# Fitting an antibody to a mixed helical surface on P5

How does a binder cover exposed hydrophobic side chains without stranding the polar groups between them? This site on structural protein P5 from Porphyromonas, largely helical with loops at its edges, sets leucine, valine and phenylalanine among glutamines and charged residues. Burying the first kind is generally favorable, while the second needs partners to replace the water it loses.

The target sequence, which may be a single domain of P5: MTQPRGLRNNNPLNIRRTQSKWLGEVDSLKGQRDTAFCQFSSLVYGYRAAGKLLQTYQKKYKLYVLSQIIGRWAPPSENNTRAYADRVATQMTQELGEPISVASLLDVCKDKETLCALLVSMHLVENGQFPSALELNAINQAVAMLCRG

The starting antibody Fv: VH: EVQLVQSGAEVKKPGASVKVSCKASGYSFLQSIIHWVRQAPGQGLEWIGGILVYRDKPKYRQKFQGRVTMTADTSTSTVYMELSSLRSEDTAVYYCARLNLVFSGDRLTYFLDVWGQGTLVTVSS VL: DVQVTQSPSSLSASVGDRVTITCRSSQSIDYSDGNSFYSWYLHKPGKAPQLLIYEITNRASGVPDRFSGSGSGTDFTLTISSLQPEDFATYYCMQLRGMTLTFGQGTKVEIK

Computed backbone of the complex, before any changes:
Amino acid sequence: MTQPRGLRNNNPLNIRRTQSKWLGEVDSLKGQRDTAFCQFSSLVYGYRAAGKLLQTYQKKYKLYVLSQIIGRWAPPSENNTRAYADRVATQMTQELGEPISVASLLDVCKDKETLCALLVSMHLVENGQFPSALELNAINQAVAMLCRG
Amino acid sequence: EVQLVQSGAEVKKPGASVKVSCKASGYSFLQSIIHWVRQAPGQGLEWIGGILVYRDKPKYRQKFQGRVTMTADTSTSTVYMELSSLRSEDTAVYYCARLNLVFSGDRLTYFLDVWGQGTLVTVSS
Amino acid sequence: DVQVTQSPSSLSASVGDRVTITCRSSQSIDYSDGNSFYSWYLHKPGKAPQLLIYEITNRASGVPDRFSGSGSGTDFTLTISSLQPEDFATYYCMQLRGMTLTFGQGTKVEIK
């Protein structure tokens, strides 16, 4: 059984490499370079980068609606974006205990619980499996780093 | 092997409380969503509520709101359901069950795949 | 506000019979809001309930081929193609919607 690519890279939400480097981004892991996707020295940095990018969607591009957030994260040209958004909404409903739809407004900059639920739900969709205990702890740490006062 | 093992049968008087335990093994407990379902004599299955373990976050059927409390103890991999102000109609077998998920086509789908053995609670004067 | 209605409430059958149990949802089962899920369970006295079918048609692991599910519109069905001695039990459909579970009333399958 092969570990999902994102988990091998400490990049569970599969952020692509750009010219700029994220905090904790490395050139390779164990001598293996992924030329398309970021690799991070730890899971905490991988989730932090994903959370920061989602916050950037809100701050710079004013993307508050779940379907719009996912539309930018997983564009139709490369993904089944509707299925992605539906799956995230479904899991976020479980995470938050209240109805979440693709039309729901999210505040990932101020609402720690919402950002955490979104990262967990996107992890599930990206990796085909629910986060482990270690991955849940890393998500919590990443959210704490992003939401410091 | 995934298992849910419940605490033993209880006999209670009206007005008392009961706390039933459900111990999980064979999988990552923090990933659990656990639901509680009961069956009174001669009746069908009735949902009571559920709990998202890693958030310690319950949701209850409206009928039981105010009388039921669900909690989780991660150090012992155990969820608890406490039902207060017991009445004779609360006599039932109480089950815990794990809500699991799979990808099915374009959707996530959910179902109760593992059930505890049941706990008989008898409320009589 | 019943979300699922199950019929019949009981039936008598012999080993080898084909039986069909129906649940009707208050809304279309083809509705794709992403928050409604449908499954079937078997329950015998003194035993825990057992998952048979999830998402209308999918057999759970270890469930024999004689059990099948289908559905469209507001109706979904469980079919047992050739009833076996161990199949005499009560059967329940279930809807999960959001975080809420709703069971059908149950169908008791009894030996004729």

Binder residues are marked HC for the heavy chain or LC for the light chain, and unmarked residues belong to the target. Numbering is sequential along each chain. Everything said here about binding, structures and outcomes alike, comes from computational prediction rather than measurement.

## The loops across the site

Trial 1 puts tryptophan in place of HC Gln31 and tyrosine in place of both HC Gly105 and HC Arg107. HC Gln31 hydrogen-bonds to the backbone of Phe130 and Pro131, the HC Gly105 backbone bonds to Arg87, and HC Arg107 grazes that same arginine. The result is a large predicted loss against the starting design, which remains the running best. The variant cannot be placed reliably on the target, so lost hydrogen bonds and added bulk are only possible explanations.

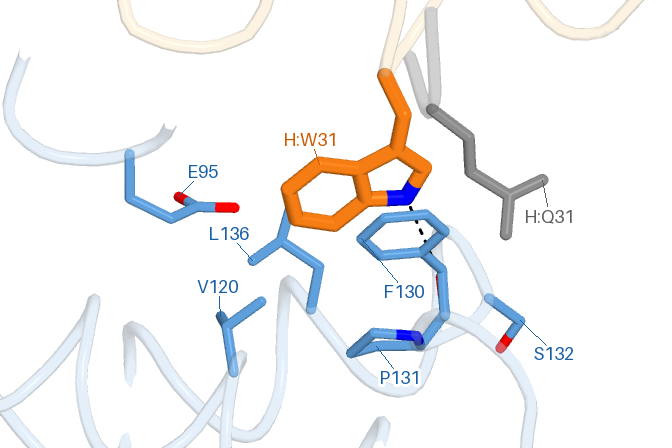
Tryptophan in place of HC Gln31 near Phe130, Pro131 and Leu136, with the old side chain gray, the new one orange and target residues blue. In every panel, a dashed line is a polar contact in that particular model; the text follows the consensus of the predictions, so the two can differ.

Trial 2 tries phenylalanine in place of HC Tyr54, proline in place of HC Leu101 and tryptophan in place of LC Phe37. HC Tyr54 hydrogen-bonds to Glu95 and lies against Phe130 and Leu136, while HC Leu101 meets Leu124 and LC Phe37 meets Thr90. The combination is predicted to be severely damaging. No dependable binding geometry emerges, and the missing hydroxyl, constrained backbone and larger ring could each contribute.

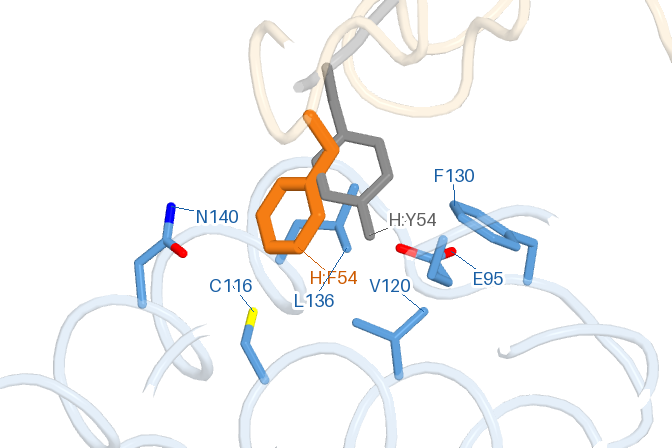
Phenylalanine in place of HC Tyr54, with Glu95, Phe130 and Leu136.

Trial 3 has methionine in place of HC Lys57, tyrosine in place of HC Leu99 and serine in place of LC Met99. The lysine bonds to the Leu96 backbone, the leucine brushes Gln94, and LC Met99 rests against Gln94 and Gly97. A large predicted loss follows, with the complex left uncertain. All three positions face one short target segment, whose support may be weakened from several sides.

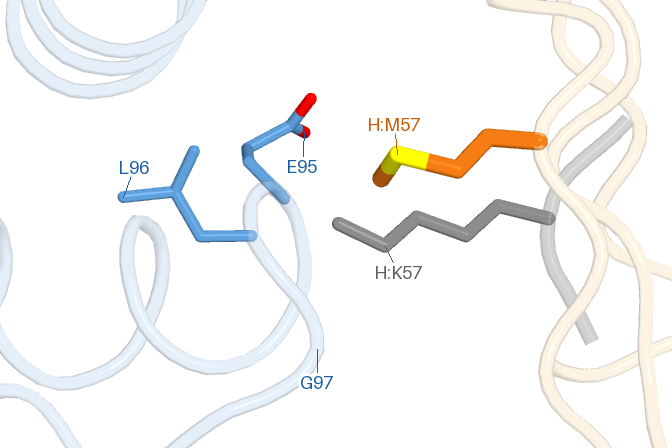
Methionine in place of HC Lys57, beside Glu95, Leu96 and Gly97.

Trial 4 places glutamate at HC Ile33, phenylalanine at HC Leu101 and leucine at HC Arg107. The original residues respectively skim Gln94, contact Leu124 and skim Arg87. This set is predicted to be strongly damaging. Burying a new charge or crowding Leu124 could be responsible, but there is no trustworthy model to tell.

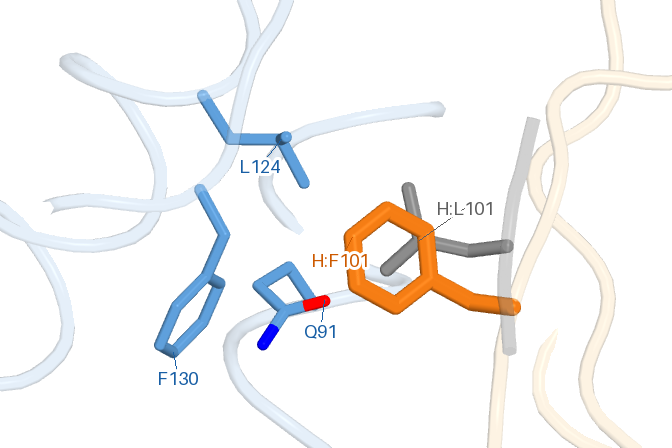
Phenylalanine in place of HC Leu101, with Gln91, Leu124 and Phe130.

## Around Gln91, Gln94 and Glu95

Trial 5 makes a single substitution, tryptophan in place of HC Tyr110. The tyrosine lies across Thr90 and Gln94 and hydrogen-bonds to Gln91. The predicted loss is large. Although the new contacts cannot be read, a reasonable inference is that the broader indole cannot reproduce the fit and hydrogen bond of the phenol ring.

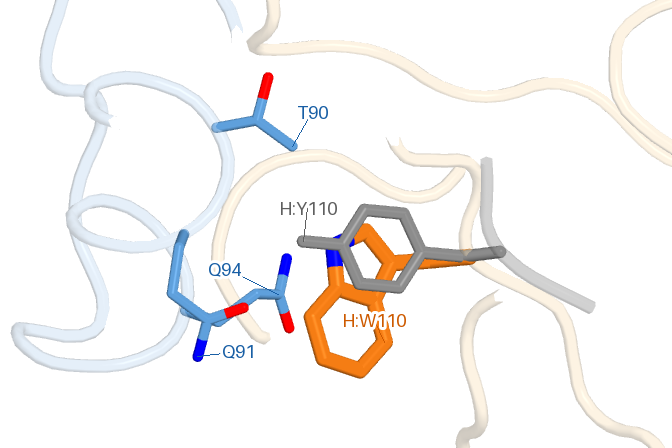
Tryptophan in place of HC Tyr110, with Thr90, Gln91 and Gln94.

Trial 6 isolates tyrosine in place of HC Leu99, which only just reaches Gln94. It is predicted to be damaging, though less so than the set in trial 3. The binder's placement is again uncertain; an aromatic ring may simply be too bulky here.

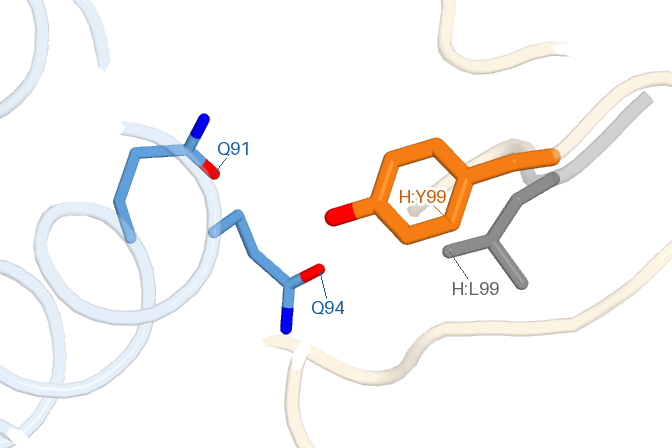
Tyrosine in place of HC Leu99, near Gln91 and Gln94.

Trial 7 puts lysine in place of HC Tyr54, the partner of Glu95, Phe130 and Leu136. This brings a large predicted loss and no credible bound arrangement. Lysine could in principle pair with Glu95, but its flexible chain probably makes a poor substitute for a ring against the hydrophobic neighbors.

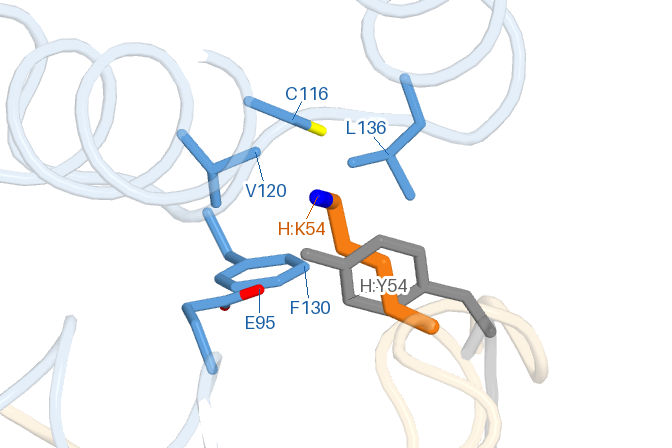
Lysine in place of HC Tyr54, laid onto the earlier design's pose near Glu95, Phe130 and Leu136.

Trial 8 combines aspartate in place of HC Leu52, arginine in place of HC Leu101 and phenylalanine in place of HC Tyr110. The leucines sit against Glu95 and Leu124 respectively, and the tyrosine bonds to Gln91. Together the substitutions are predicted to be very damaging. Without a reliable structure, chemistry suggests several suspects: an acid beside Glu95, a charge against Leu124, and no hydroxyl for Gln91.

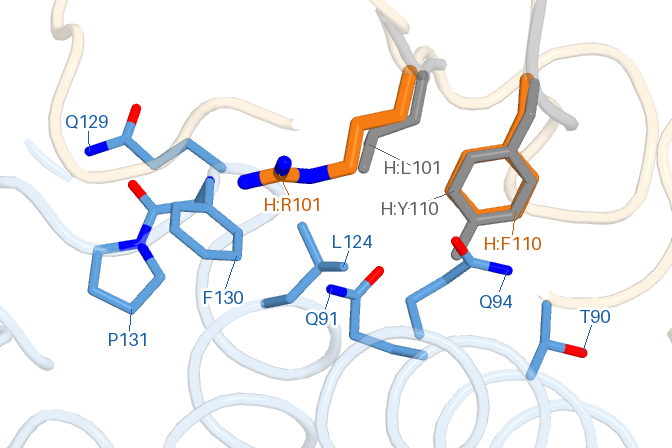
Phenylalanine in place of HC Tyr110 and arginine in place of HC Leu101, laid onto the earlier design's pose near Gln91, Gln94 and Leu124.

## Arg87 and the rim

Trial 9 introduces asparagine in place of HC Asp106, glutamine in place of HC Leu108 and isoleucine in place of LC Asn35. HC Asp106 touches Ala83 and bonds to Arg87 through its backbone. HC Leu108 nestles among Arg87, Gln91 and Leu124, while LC Asn35 lightly meets Thr90, Thr93 and Ile100. The outcome is a large predicted loss, with contacts unresolved. A polar amide beside Leu124 is one plausible cost.

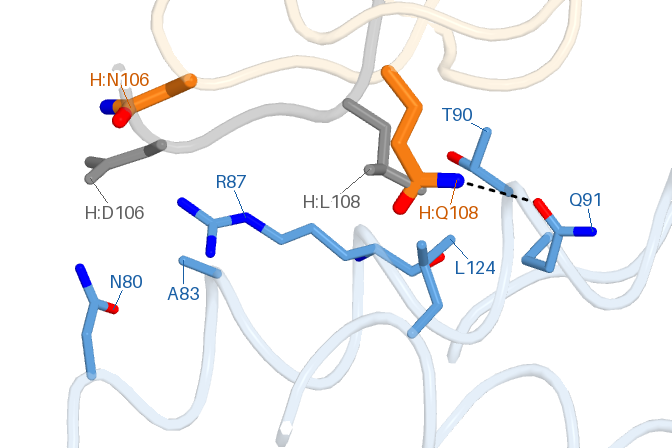
Glutamine in place of HC Leu108 and asparagine in place of HC Asp106, with Ala83, Arg87, Gln91 and Leu124.

Trial 10 pairs valine in place of HC Ser28, which grazes Ala133, with arginine in place of LC Gly98, whose backbone bonds to Gln94. The pair is predicted to be heavily damaging, and the complex is poorly defined. There may be too little room for arginine, although the valine's share is unknown.

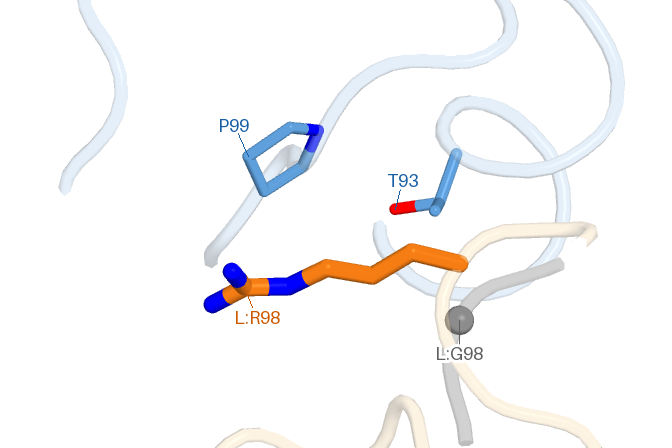
Arginine in place of LC Gly98, near the target's Thr93 and Pro99.

Trial 11 uses tryptophan in place of HC Tyr54 and proline in place of HC Arg107. The tyrosine spans Glu95, Phe130 and Leu136, and the arginine has only marginal contact with Arg87. The pair is predicted to be tolerated, with no clear change, and is not carried forward.

The tryptophan keeps a hydrogen bond to Glu95 and rests on Val120 and Leu136, suggesting that another ring with a donor can serve here. The proline makes no lasting contact, while HC Asp106 trades its backbone bond to Arg87 for a salt bridge.

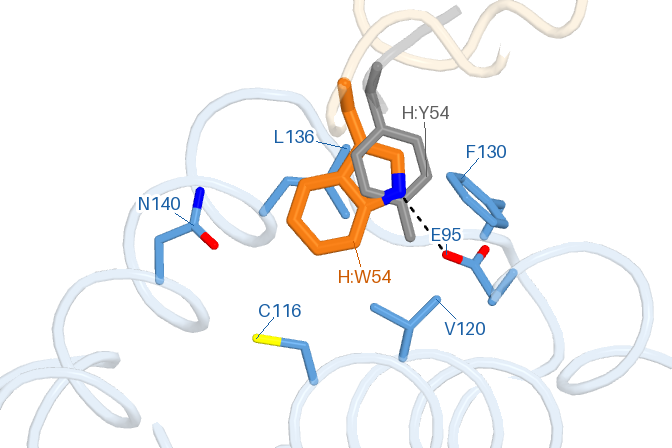
Tryptophan in place of HC Tyr54, with Glu95, Val120, Phe130 and Leu136.

## From Gln94 to Leu124 and Phe130

Trial 12 puts glutamine in place of HC Leu99, at the fringe of Gln94. It yields a large predicted gain and becomes the running best. The new amide hydrogen-bonds to Gln94, while LC Met99 loses its contact with Gly97. Glutamine probably offers a polar partner at the right reach, which leucine cannot supply, without the bulk of tyrosine.

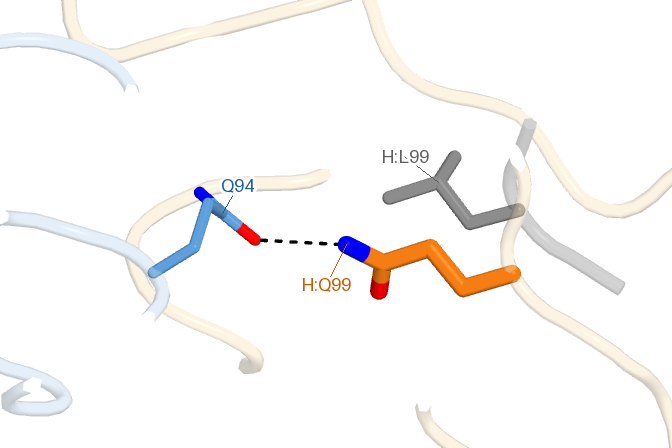
Glutamine in place of HC Leu99, beside Gln94.

Trial 13 tests leucine in place of HC Gln31, tyrosine in place of HC Lys59 and valine in place of HC Leu101. In the running best, HC Gln31 bonds to the backbone of Phe130 and Pro131, HC Lys59 bonds to that of Gly97, and HC Leu101 touches Leu124. The set is predicted to be strongly damaging.

The new leucine lies against Phe130, Ser132 and Leu136 without hydrogen bonds, and the shorter valine loses steady contact with the target. The tyrosine bonds to the Glu95 backbone and touches Leu96 and Gly97, but apparently does not compensate.

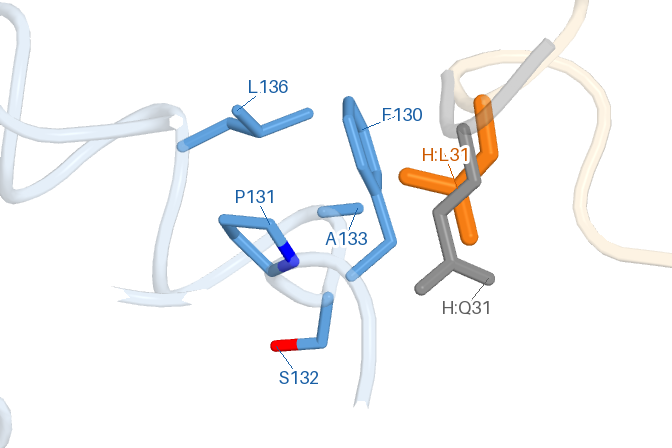
Leucine in place of HC Gln31, with Phe130, Pro131, Ser132 and Leu136.

Trial 14 has isoleucine in place of HC Leu108 and alanine in place of LC Gly98. The leucine contacts Arg87, Gln91 and Leu124, and the glycine now only brushes Thr93 and Gln94. The pair is predicted to be advantageous, and both substitutions join the running best. Isoleucine retains Arg87 and Leu124 but gives up Gln91, while alanine reaches the target's Glu98. The added methyl group may fill a small gap, though neither substitution is tested alone.

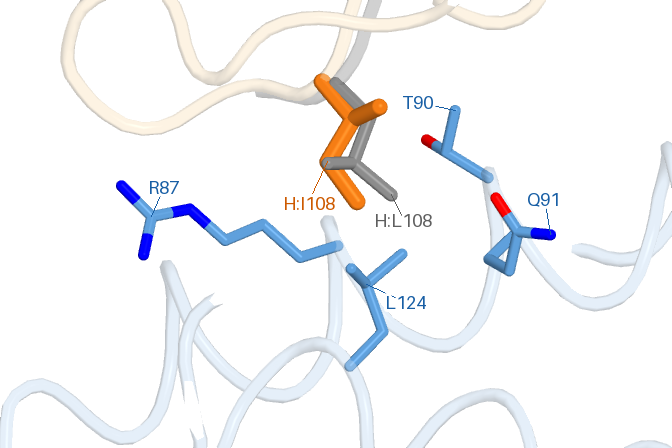
Isoleucine in place of HC Leu108, with Arg87, Gln91 and Leu124.

## The helix end and the loop beyond it

Trial 15 brings leucine in place of HC Phe29, threonine in place of HC Leu52 and leucine in place of HC Arg55. HC Phe29 has no persistent target contact, and HC Leu52 lies against Glu95. HC Arg55, salt-bridged to Glu113 in the starting design, now merely skims Glu113, Cys116 and Asn140. A predicted gain makes this variant the running best.

The threonine keeps contact with Glu95 and bonds to its backbone, HC Leu55 also settles against Glu95, and HC Leu29 stays off the target. HC Leu30 and HC Gln31 both gain contact with Leu136, although HC Gln31 loses its bond to Phe130 and HC Ile108 parts from Leu124. A closer fit around Glu95 is a plausible reason, but the credit belongs to the set.

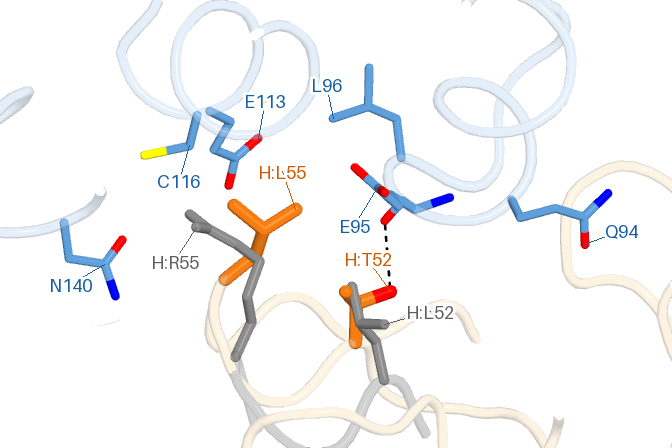
Leucine in place of HC Arg55 and threonine in place of HC Leu52, with Glu95, Glu113, Cys116 and Asn140.

Trial 16 puts aspartate in place of HC Ser28, alanine in place of HC Gln99 and tyrosine in place of LC Asn35. The serine grazes Ala133, the glutamine bonds to Gln94, and the asparagine grazes Thr90. The result is a predicted loss, so the running best stands.

The aspartate now rests on Ala133, and the tyrosine touches Thr93, bonds to Gln94 through its own backbone and bonds to the backbone of Ile100. However, alanine makes no steady contact, HC Ile33 leaves Gln94, HC Tyr54 loses its bond to Glu95, and HC Leu101 shifts from Leu124 to Phe130. New contacts at the edge seem not to repay these central losses.

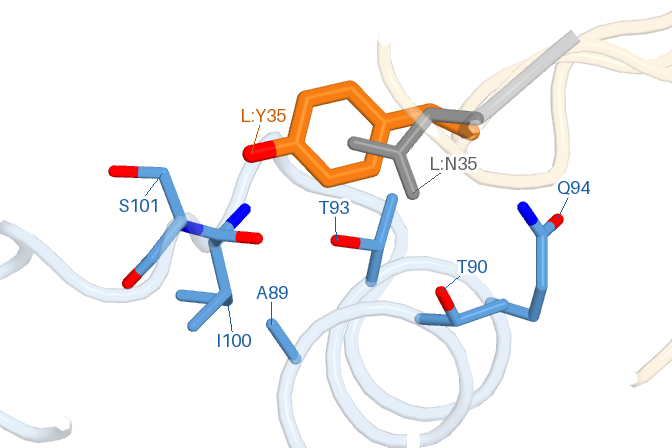
Tyrosine in place of LC Asn35, with Thr90, Thr93, Gln94 and Ile100.

## The interface as a whole

The best design overall comes from trial 15 and represents a large predicted gain over the start, with a confidently modelled interface. It carries HC Leu29, HC Thr52, HC Leu55, HC Gln99, HC Ile108 and LC Ala98.

Its sequence: VH: EVQLVQSGAEVKKPGASVKVSCKASGYSLLQSIIHWVRQAPGQGLEWIGGITVYLDKPKYRQKFQGRVTMTADTSTSTVYMELSSLRSEDTAVYYCARQNLVFSGDRITYFLDVWGQGTLVTVSS VL: DVQVTQSPSSLSASVGDRVTITCRSSQSIDYSDGNSFYSWYLHKPGKAPQLLIYEITNRASGVPDRFSGSGSGTDFTLTISSLQPEDFATYYCMQLRAMTLTFGQGTKVEIK

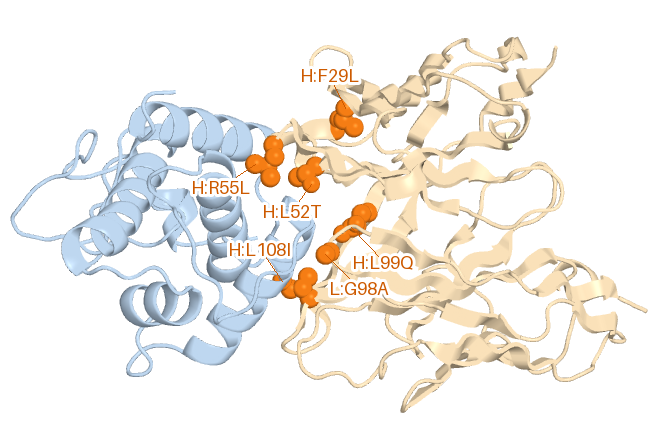
The final complex, with the target pale blue, the binder pale orange and side chains that differ from the start as orange spheres.

The predictions favor a binder that gives Gln91, Gln94 and Glu95 well-placed hydrogen-bond partners. The clearest evidence supports glutamine at HC 99, tyrosine at HC 110 and an aromatic ring with a donor at HC 54. Combined substitutions suggest, less firmly, keeping glutamine at HC 31 for the backbone around Pro131, threonine at HC 52 and leucine at HC 55 beside Glu95, and a small residue at LC 98. Hydrophobic cover for Leu124 and the Arg87 side chain comes from HC Leu101, HC Phe103 and HC Ile108.

The predictions disfavor tyrosine at HC 99, tryptophan at HC 110 and lysine at HC 54. They also caution against replacing HC Leu101, adding charge at nonpolar contacts, or trading central hydrogen bonds for extra contact at the rim.